The target is a YdhG-like domain-containing protein from Bacteroidota.

Target sequence: MHVIKRLNIKELTVIDFIYKQKGKQHELLLLLHNFITGYDNIQASIKYGIPFYSLTKPICYLNPQKKGGVELVFWNAAKMKKSLPILDMKNRKWMAGITYTDISNLDFELLDEIIQESISADPSIGIKKSSK

Starting antibody Fv, numbered sequentially along each chain: VH: QVQLKQSDAELVKPGASVKISCKASGYNLKFFDSHWVKQKPEQGLDWIGYIKIKYGTTKYNEKFKDKVTLTADKSSSTASMHLNSLTSEDSAVYFCKRELYIFLYWGQGTTLTVSS VL: DILMTQSHKFMSTSVGDRVSITCKASQDVYYGLAWYQQKPGRSPKVLIYSISHRYTGVPDRFTGSGSGTDFTLTISNVQSEDLTDYFCQQSMSYPLTFGVGTKLELK

Here is the predicted structure of the unmutated complex.
């Protein structure tokens, strides 16, 4: 069950977007949203009509597909050398994603590895390494 | 296929401490939040707090922060709750729950009886 | 803390009837409202999450409704196995809080 505490207006618009979706897309969006926002300091917002997840800059977004399923797309995938071979770039130059069609097919261990690499590719993280 | 097994019922004296464990069998539950809930006879449910198994991050209900310590062992997918300075008010059934939104699994409960 | 109030501790019904159990939050809980069933000696079992979404395996006779602060669990065509305890829970903010429960009894 997702806890809504500390939701600002931007996060509420993401929740509203998710609850407008039906069937398997609703389930996928809700599960992926909860999994992604479980990482420290990630902020959710609607950008370009879809859910975006950011540290200081976007790290990934969720794109429900017209033919079904949800694509999770990583903003800096070109820098994610370990994960990039298993992601689909399609016609994109720097971004790549993975498409889920059913919640039963999620590999949480693999997804965690991909998200960790995406966070590590965020340039803002290197700046904060000087803290005690 | 996923099962949560809690440790056996405990009978303890006032002033003692106790550890209640909750072990998961099955894959990937280390990414789940491990929640703890207290239920006294004929009373409502009290949320105690959670621990994220993989990261050790905790959140406590302020009501329990001086009574309860939550720990986790990610290699065994085990979450544990330590209760200190027991009184008769701590006598209850304690439940663990593993949650990743639409995936919810409950332990069978552990009865704690604090008796002088 | 958000107070969850179930105004009836007990409700009487008959098999085949339609019954509605109410829950009121002390402030807006948005989508963060769930309903649980609990049988004696058993752990709680989620019926409804996010106000109105039925959990996997829950029969169609269970429906959730409401918004803001006022919520209802409706059981149509009550079965004998439904004569047990029901709790609402909010997940809007920590600490997570529960209603005190409503026991559904045979009339």
């Amino acid at each position: 069950m997702h806890v809504i505490k500390r939701l600002n207006i931007k996060e509420l618009t993401v929740i509203d977007f998710i609850y407008k979706q039906k069937g398997k897309q609703h389930e996928l969006l809700l599960l992926l949203h909860n999994f992604i926002t479980g990482y420290d300091n990630i902020q959710a917002s609607i950008k370009y009509g879809i859910p975006f997840y950011s540290l200081t800059k976007p790290i990934c977004y969720l794109n429900p597909q017209k033919k079904g399923g949800v694509e999770l797309v990583f903003w800096n995938a070109a820098k994610m050398k370990k994960s990039l071979p298993i992601l689909d770039m399609k016609n994109r130059k720097w971004m790549a994603g993975i498409t889920y069609t059913d919640i039963s097919n999620l590999d949480f261990e693999l997804l965690d590895e991909i998200i960790q690499e995406s966070i590590s590719a965020d340039p803002s993280i290197g700046i904060k390494k000087s803290s005690k | 296929q996923v099962q949560l097994k809690q440790s056996d019922a405990e009978l303890v004296k006032p002033g003692a401490s106790v550890k209640i464990s909750c072990k998961a069998s099955g894959y990937n539950l280390k990414f789940f939040d491990s929640h703890w809930v207290k239920q006294k006879p004929e009373q409502g449910l009290d949320w105690i707090g959670y621990i994220k198994i993989k990261y050790g991050t905790t959140k406590y209900n302020e009501k329990f922060k001086d009574k309860v310590t939550l720990t986790a062992d990610k290699s065994s997918s085990t979450a544990s709750m330590h209760l200190n300075s027991l009184t008769s008010e701590d006598s209850a059934v304690y439940f663990c729950k593993r949650e990743l939104y639409i995936f919810l699994y409950w332990g069978q409960g552990t009865t704690l009886t604090v008796s002088s | 803390d958000i107070l969850m109030t179930q105004s009836h501790k007990f409700m009487s019904t008959s098999v085949g009837d339609r019954v509605s159990i109410t829950c009121k939050a002390s402030q807006d809980v948005y989508y963060g409202l769930a309903w649980y069933q609990q049988k004696p000696g058993r752990s709680p079992k989620v019926l409804i999450y996010s106000i109105s979404h039925r959990y996997t395996g829950v029969p169609d006779r269970f429906t959730g409704s409401g918004s803001g602060t006022d919520f209802t669990l409706t059981i149509s065509n009550v079965q004998s196995e439904d004569l047990t305890d029901y709790f609402c829970q909010q997940s809007m903010s920590y600490p997570l809080t529960f209603g005190v429960g409503t026991k559904l009894e045979l009339k």

Every structure and outcome here is a computed prediction, and none has been tested by experiment.

## Candidate 1: VH N28K and VL Y94W

We begin with VH N28K and VL Y94W, which leave the modelled interface about as good as before. VH position 28 only grazes target Glu109, whether as asparagine or lysine. In CDR-L3, the larger ring at VL 94 trades target Val3 for Lys5, while VL Met92 loses its packing against target Ile4. The starting design remains the current lead.

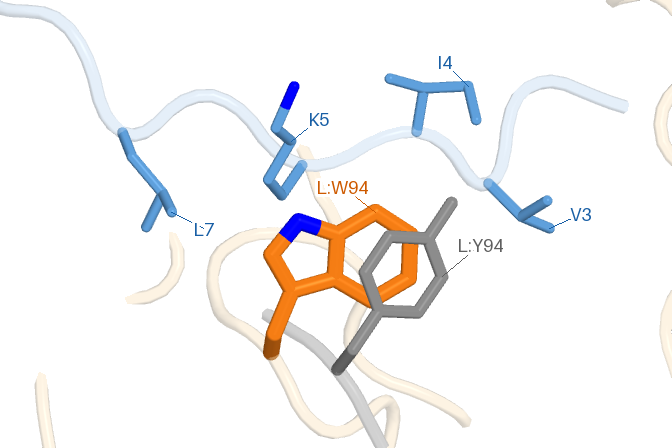
VL Y94W beside target Val3, Ile4, Lys5 and Leu7, with the old side chain gray, the new one orange and the target blue. The close-ups each come from a single predicted structure, whose polar contacts are dashed; the text counts only contacts that most of the models share.

## Candidate 2: VH F31E and VL S91W

With VH F31E and VL S91W, the design comes out behind in the prediction. It cannot be placed reliably, so we reason from the old contacts. VH Phe31 lies against target Phe35, Phe108, Glu109 and Asp112, where glutamate would remove aromatic packing and face like charges. VL Ser91 touches target Met1, where tryptophan may be too bulky. Either could be responsible, and neither is kept.

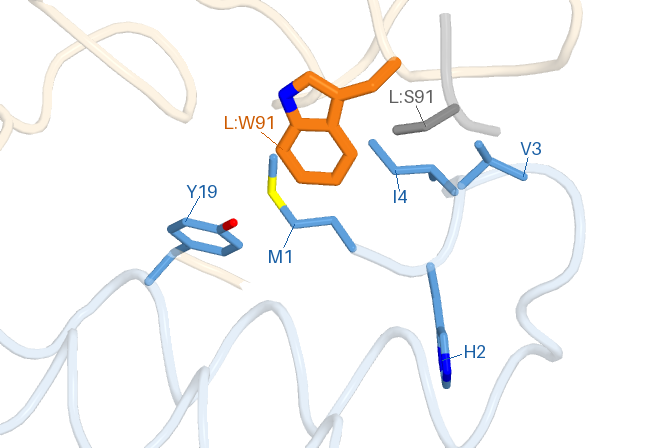
VL S91W with target Met1, His2, Val3, Ile4 and Tyr19.

## Candidate 3: VL Y31F and VL S50L

Next come VL Y31F and VL S50L, and the modelled interface deteriorates sharply, leaving no dependable binding geometry. In the current lead, VL Tyr31 hydrogen-bonds to target Asp16 and VL Ser50 to target Tyr19. Both swaps remove a hydroxyl, which suggests that this patch needs polar partners, though we cannot separate their effects. We drop both.

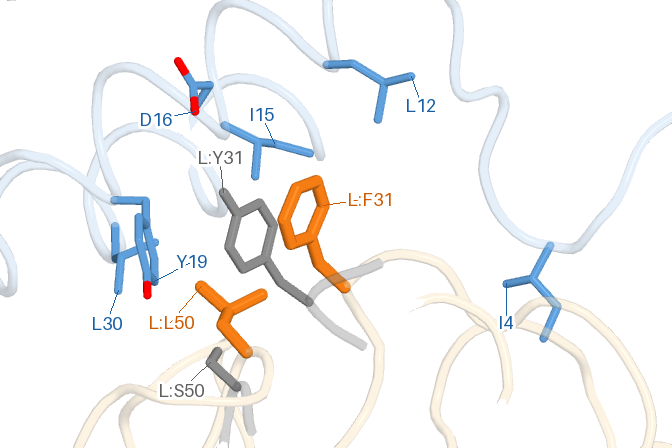
VL Y31F and S50L near target Ile4, Leu12, Ile15, Asp16, Tyr19 and Leu30.

## Candidate 4: VH K54A

VH K54A is expected to leave affinity roughly unchanged. The CDR-H2 lysine forms a salt bridge with target Asp112, whereas alanine makes no lasting contact. That bridge seems to contribute little, perhaps because water competes for the charges. The current lead keeps its lysine.

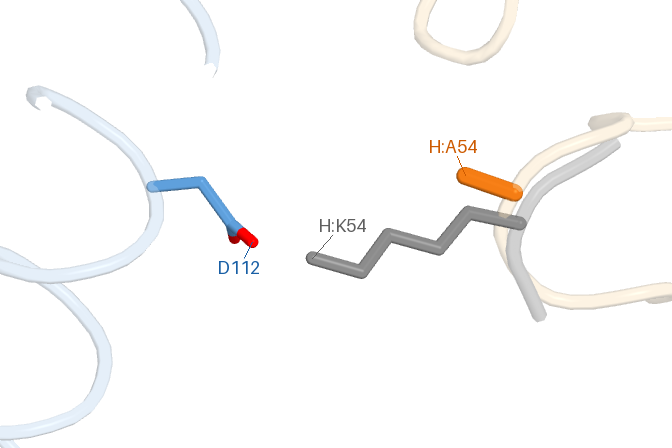
VH K54A opposite target Asp112.

## Candidate 5: VL S91L

With VL S91L, the prediction finishes about level. Like serine, leucine touches target Met1 and makes a main-chain hydrogen bond with Ile4, a bond that needs no particular side chain. VH Glu99, however, loses its hydrogen bond to the backbone of target Met1. Leucine appears to fit without net benefit and is not adopted.

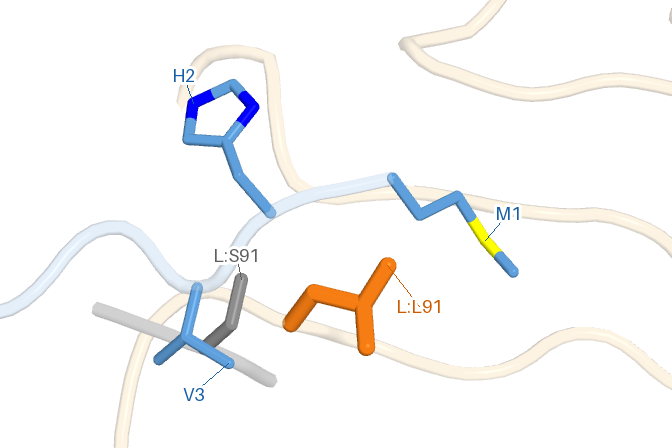
VL S91L alongside target Met1, His2 and Val3.

## Candidate 6: VH F103H

Now take VH F103H: the modelled interface neither improves nor deteriorates appreciably. This CDR-H3 phenylalanine rests on a hydrophobic patch of target Leu31, Ile103 and Phe108. The smaller, more polar histidine keeps Leu31 and Ile103 but lets go of Phe108, apparently at little cost. The current lead stands.

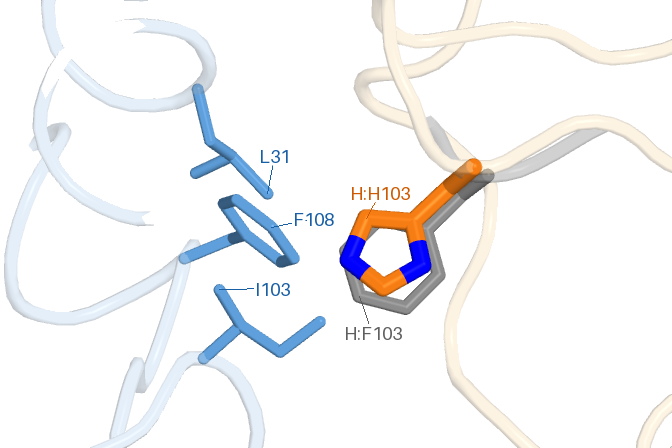
VH F103H with target Leu31, Ile103 and Phe108.

## Candidate 7: VL Y31V

VL Y31V is expected to reduce affinity, and the complex no longer settles into a credible arrangement. The CDR-L1 tyrosine packs against target Ile15 and Tyr19 while bonding to Asp16. Valine has neither the reach nor the hydroxyl. This single swap shows that the position matters to the prediction, and together with candidate 3 it suggests that both features are worth having. Tyrosine stays.

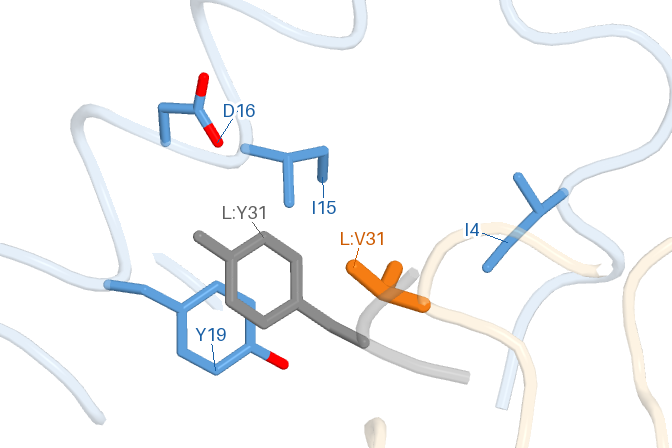
VL Y31V near target Ile4, Ile15, Asp16 and Tyr19.

## Candidate 8: VH E99R and VL S50K

Combining VH E99R with VL S50K puts the design far behind in the prediction, with its placement uncertain. VH Glu99 touches target Met1 and hydrogen-bonds to its backbone, a role arginine may fill poorly. VL Ser50 sits against target Tyr19, where lysine, like leucine earlier, may need more room than there is. Neither swap is tested alone, and both are discarded.

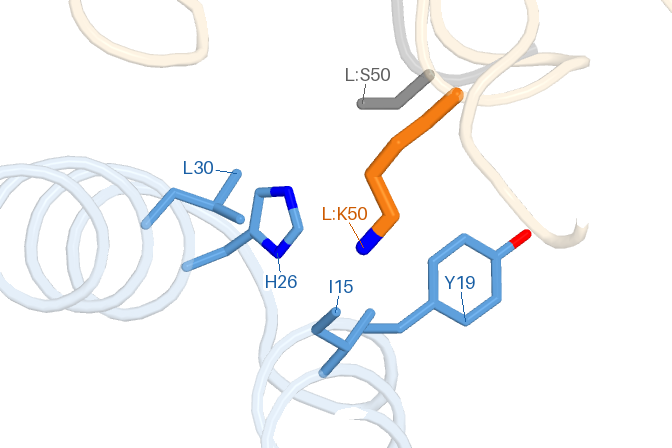
VL S50K with target Ile15, Tyr19, His26 and Leu30.

## Candidate 9: VH Y55H and VH F103Y

VH Y55H with VH F103Y brings no real change in expected affinity. VH Tyr55 only brushes target Asp112, and histidine makes no consistent contact. Tyrosine at VH 103 preserves the packing on target Leu31, Ile103 and Phe108 and adds a hydrogen bond to the Ile103 backbone. An extra bond need not mean a better design, and the current lead is unchanged.

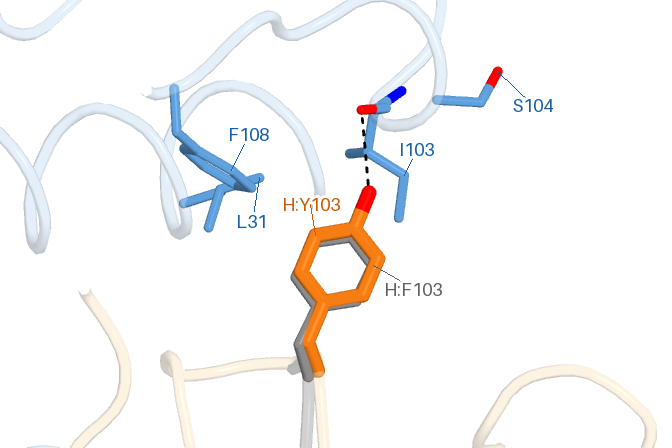
VH F103Y beside target Leu31, Ile103, Ser104 and Phe108.

## Candidate 10: VH I102V and VL S91D

Under VH I102V and VL S91D, the modelled interface deteriorates, and no trustworthy complex emerges. VH Ile102 touches target Glu27 and Ile103, and valine may loosen that fit. Aspartate at VL 91 could bury a charge beside target Met1, where neutral serine and leucine are both tolerated. The cause remains open, and neither swap goes forward.

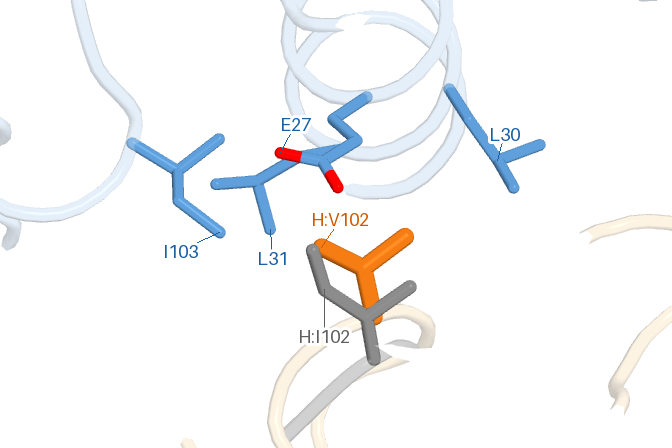
VH I102V among target Glu27, Leu30, Leu31 and Ile103.

## Candidate 11: VH K54R and VL H53Y

The pair VH K54R and VL H53Y comes out ahead in the prediction. Arginine keeps the salt bridge to target Asp112, and also packs against and hydrogen-bonds to Tyr39. Since that bridge seemed dispensable, any benefit here may come from Tyr39. In CDR-L2, tyrosine covers target Tyr19 and His26 as histidine did, but with a larger ring.

Nearby, VH Tyr55 gains target Tyr39, VH Leu100 gains Asn34, and VH Tyr101 gains Leu31 while losing its hydrogen bond to Tyr19. We cannot divide the credit, and both swaps enter the current lead.

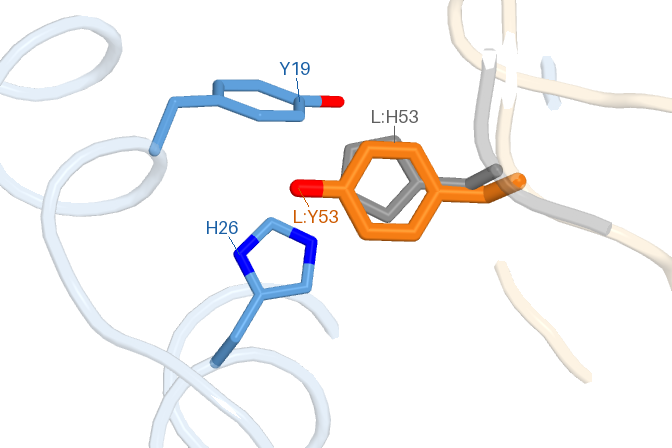
VL H53Y with target Tyr19 and His26.

## Candidate 12: VH I102L and VL Y53Q

Together, VH I102L and VL Y53Q are expected to reduce affinity. In the current lead, VH Ile102 touches only target Ile103, and leucine adds Glu27. Glutamine at VL 53 gives up target Tyr19 and scarcely reaches His26. Elsewhere, VH Tyr27 picks up target Phe108, and VH Tyr101 exchanges Leu31 for His2. The missing ring at VL 53 is a plausible but unproven cause. We keep neither swap.

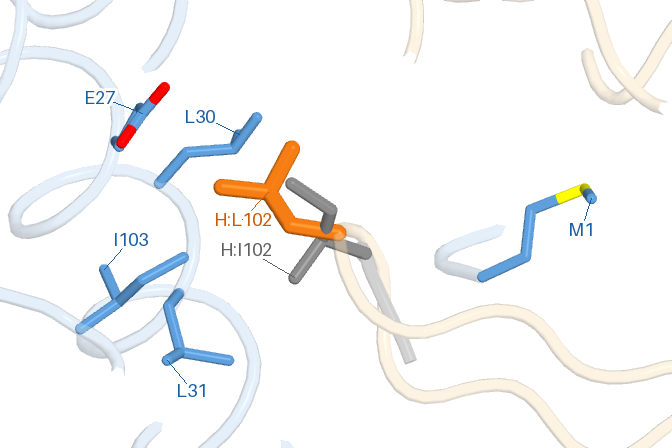
VH I102L near target Met1, Glu27, Leu30, Leu31 and Ile103.

## Candidate 13: VH I102P and VL M92F

With VH I102P and VL M92F, the modelled interface improves greatly. The contacts of VH 102 move from target Ile103 to the helical Leu30 and Leu31, and proline's ring may also steady CDR-H3. VL Met92 touches target Ile4 and Leu7; phenylalanine packs against Ile4 and Lys5 and restores the main-chain hydrogen bonds to them seen at the start.

VH Tyr101 now bonds through its backbone to target Asn34, VL Tyr49 meets Leu30, and VL Tyr53 bonds to the Tyr19 backbone. VH Tyr55 loses target Tyr39, and VH Tyr101 loses Leu31. This looks like a broad resettling that we cannot assign to one swap. Both join the current lead.

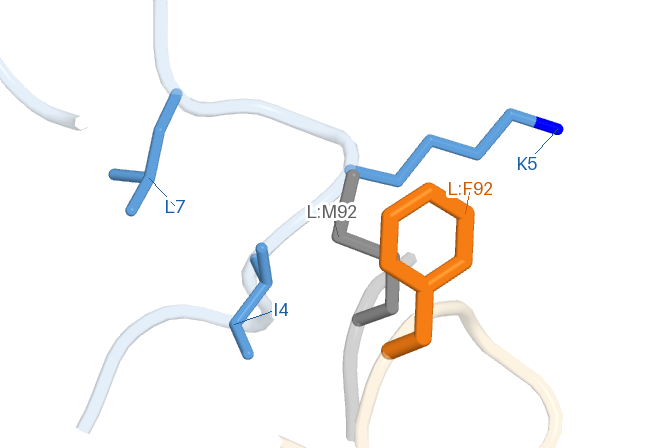
VL M92F with target Ile4, Lys5 and Leu7.

## Candidate 14: VL Y49T and VL F92W

VL Y49T plus VL F92W comes out behind in the prediction. At framework position VL 49, the shorter threonine loses tyrosine's contact with target Leu30. Tryptophan at VL 92 shifts to target Val3, Leu7 and Leu12, abandoning the main-chain bonds with Ile4 and Lys5, perhaps because of its bulk. VL Tyr53 also loses its bond to target Tyr19. Any of these losses could matter, and the current lead holds.

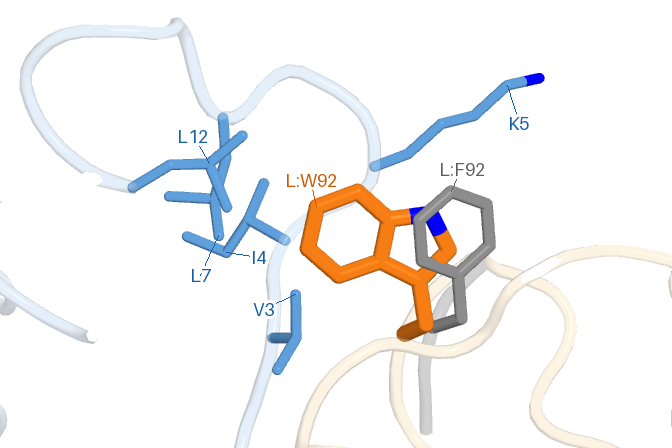
VL F92W beside target Val3, Ile4, Lys5, Leu7 and Leu12.

## Candidate 15: VH F103L

VH F103L is expected to enhance affinity. Leucine retains target Leu31 and Phe108 but releases Ile103, so the contacts alone do not explain the gain. Histidine and tyrosine made little difference on the starting design; a branched aliphatic side chain may simply fit better beside the new VH Pro102. This swap is kept.

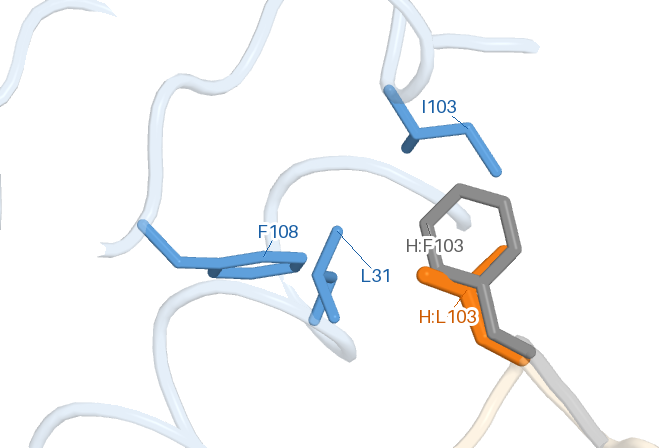
VH F103L with target Leu31, Ile103 and Phe108.

## The overall design

Candidate 15 is the best design, carrying VH K54R, I102P and F103L with VL H53Y and M92F. It comes out far ahead of the start in the prediction, and its interface is modelled with confidence.

Final sequence: VH: QVQLKQSDAELVKPGASVKISCKASGYNLKFFDSHWVKQKPEQGLDWIGYIKIRYGTTKYNEKFKDKVTLTADKSSSTASMHLNSLTSEDSAVYFCKRELYPLLYWGQGTTLTVSS VL: DILMTQSHKFMSTSVGDRVSITCKASQDVYYGLAWYQQKPGRSPKVLIYSISYRYTGVPDRFTGSGSGTDFTLTISNVQSEDLTDYFCQQSFSYPLTFGVGTKLELK

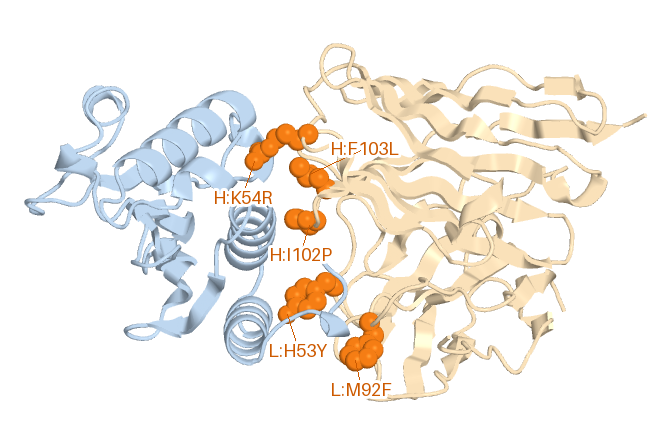
The final complex, with the target pale blue, the binder pale orange and the side chains that differ from the start as orange spheres.

## What this target wants

The predictions favor nonpolar cover for target Leu30, Leu31, Phe35 and Phe108, supplied by VH Phe31, Leu100, Tyr101, Pro102 and Leu103, with VL Tyr49. Beside this patch, VH Lys30 pairs with target Glu109, and VH Arg54 reaches both Asp112 and Tyr39.

Around target Asp16 and Tyr19, they favor side chains that both pack and hydrogen-bond: tyrosines at VL 31 and 53, and a small serine at VL 50. At target Ile4 and Lys5, they favor VL Phe92 with its main-chain bonds intact.

The clearest thing to avoid is shrinking VL Tyr31. Paired swaps also argue, less directly, against large residues at VL 50, tryptophan or aspartate at VL 91, tryptophan at VL 92, an acid at VH 31, charge reversal at VH 99, and losing the rings at VL 49 and 53.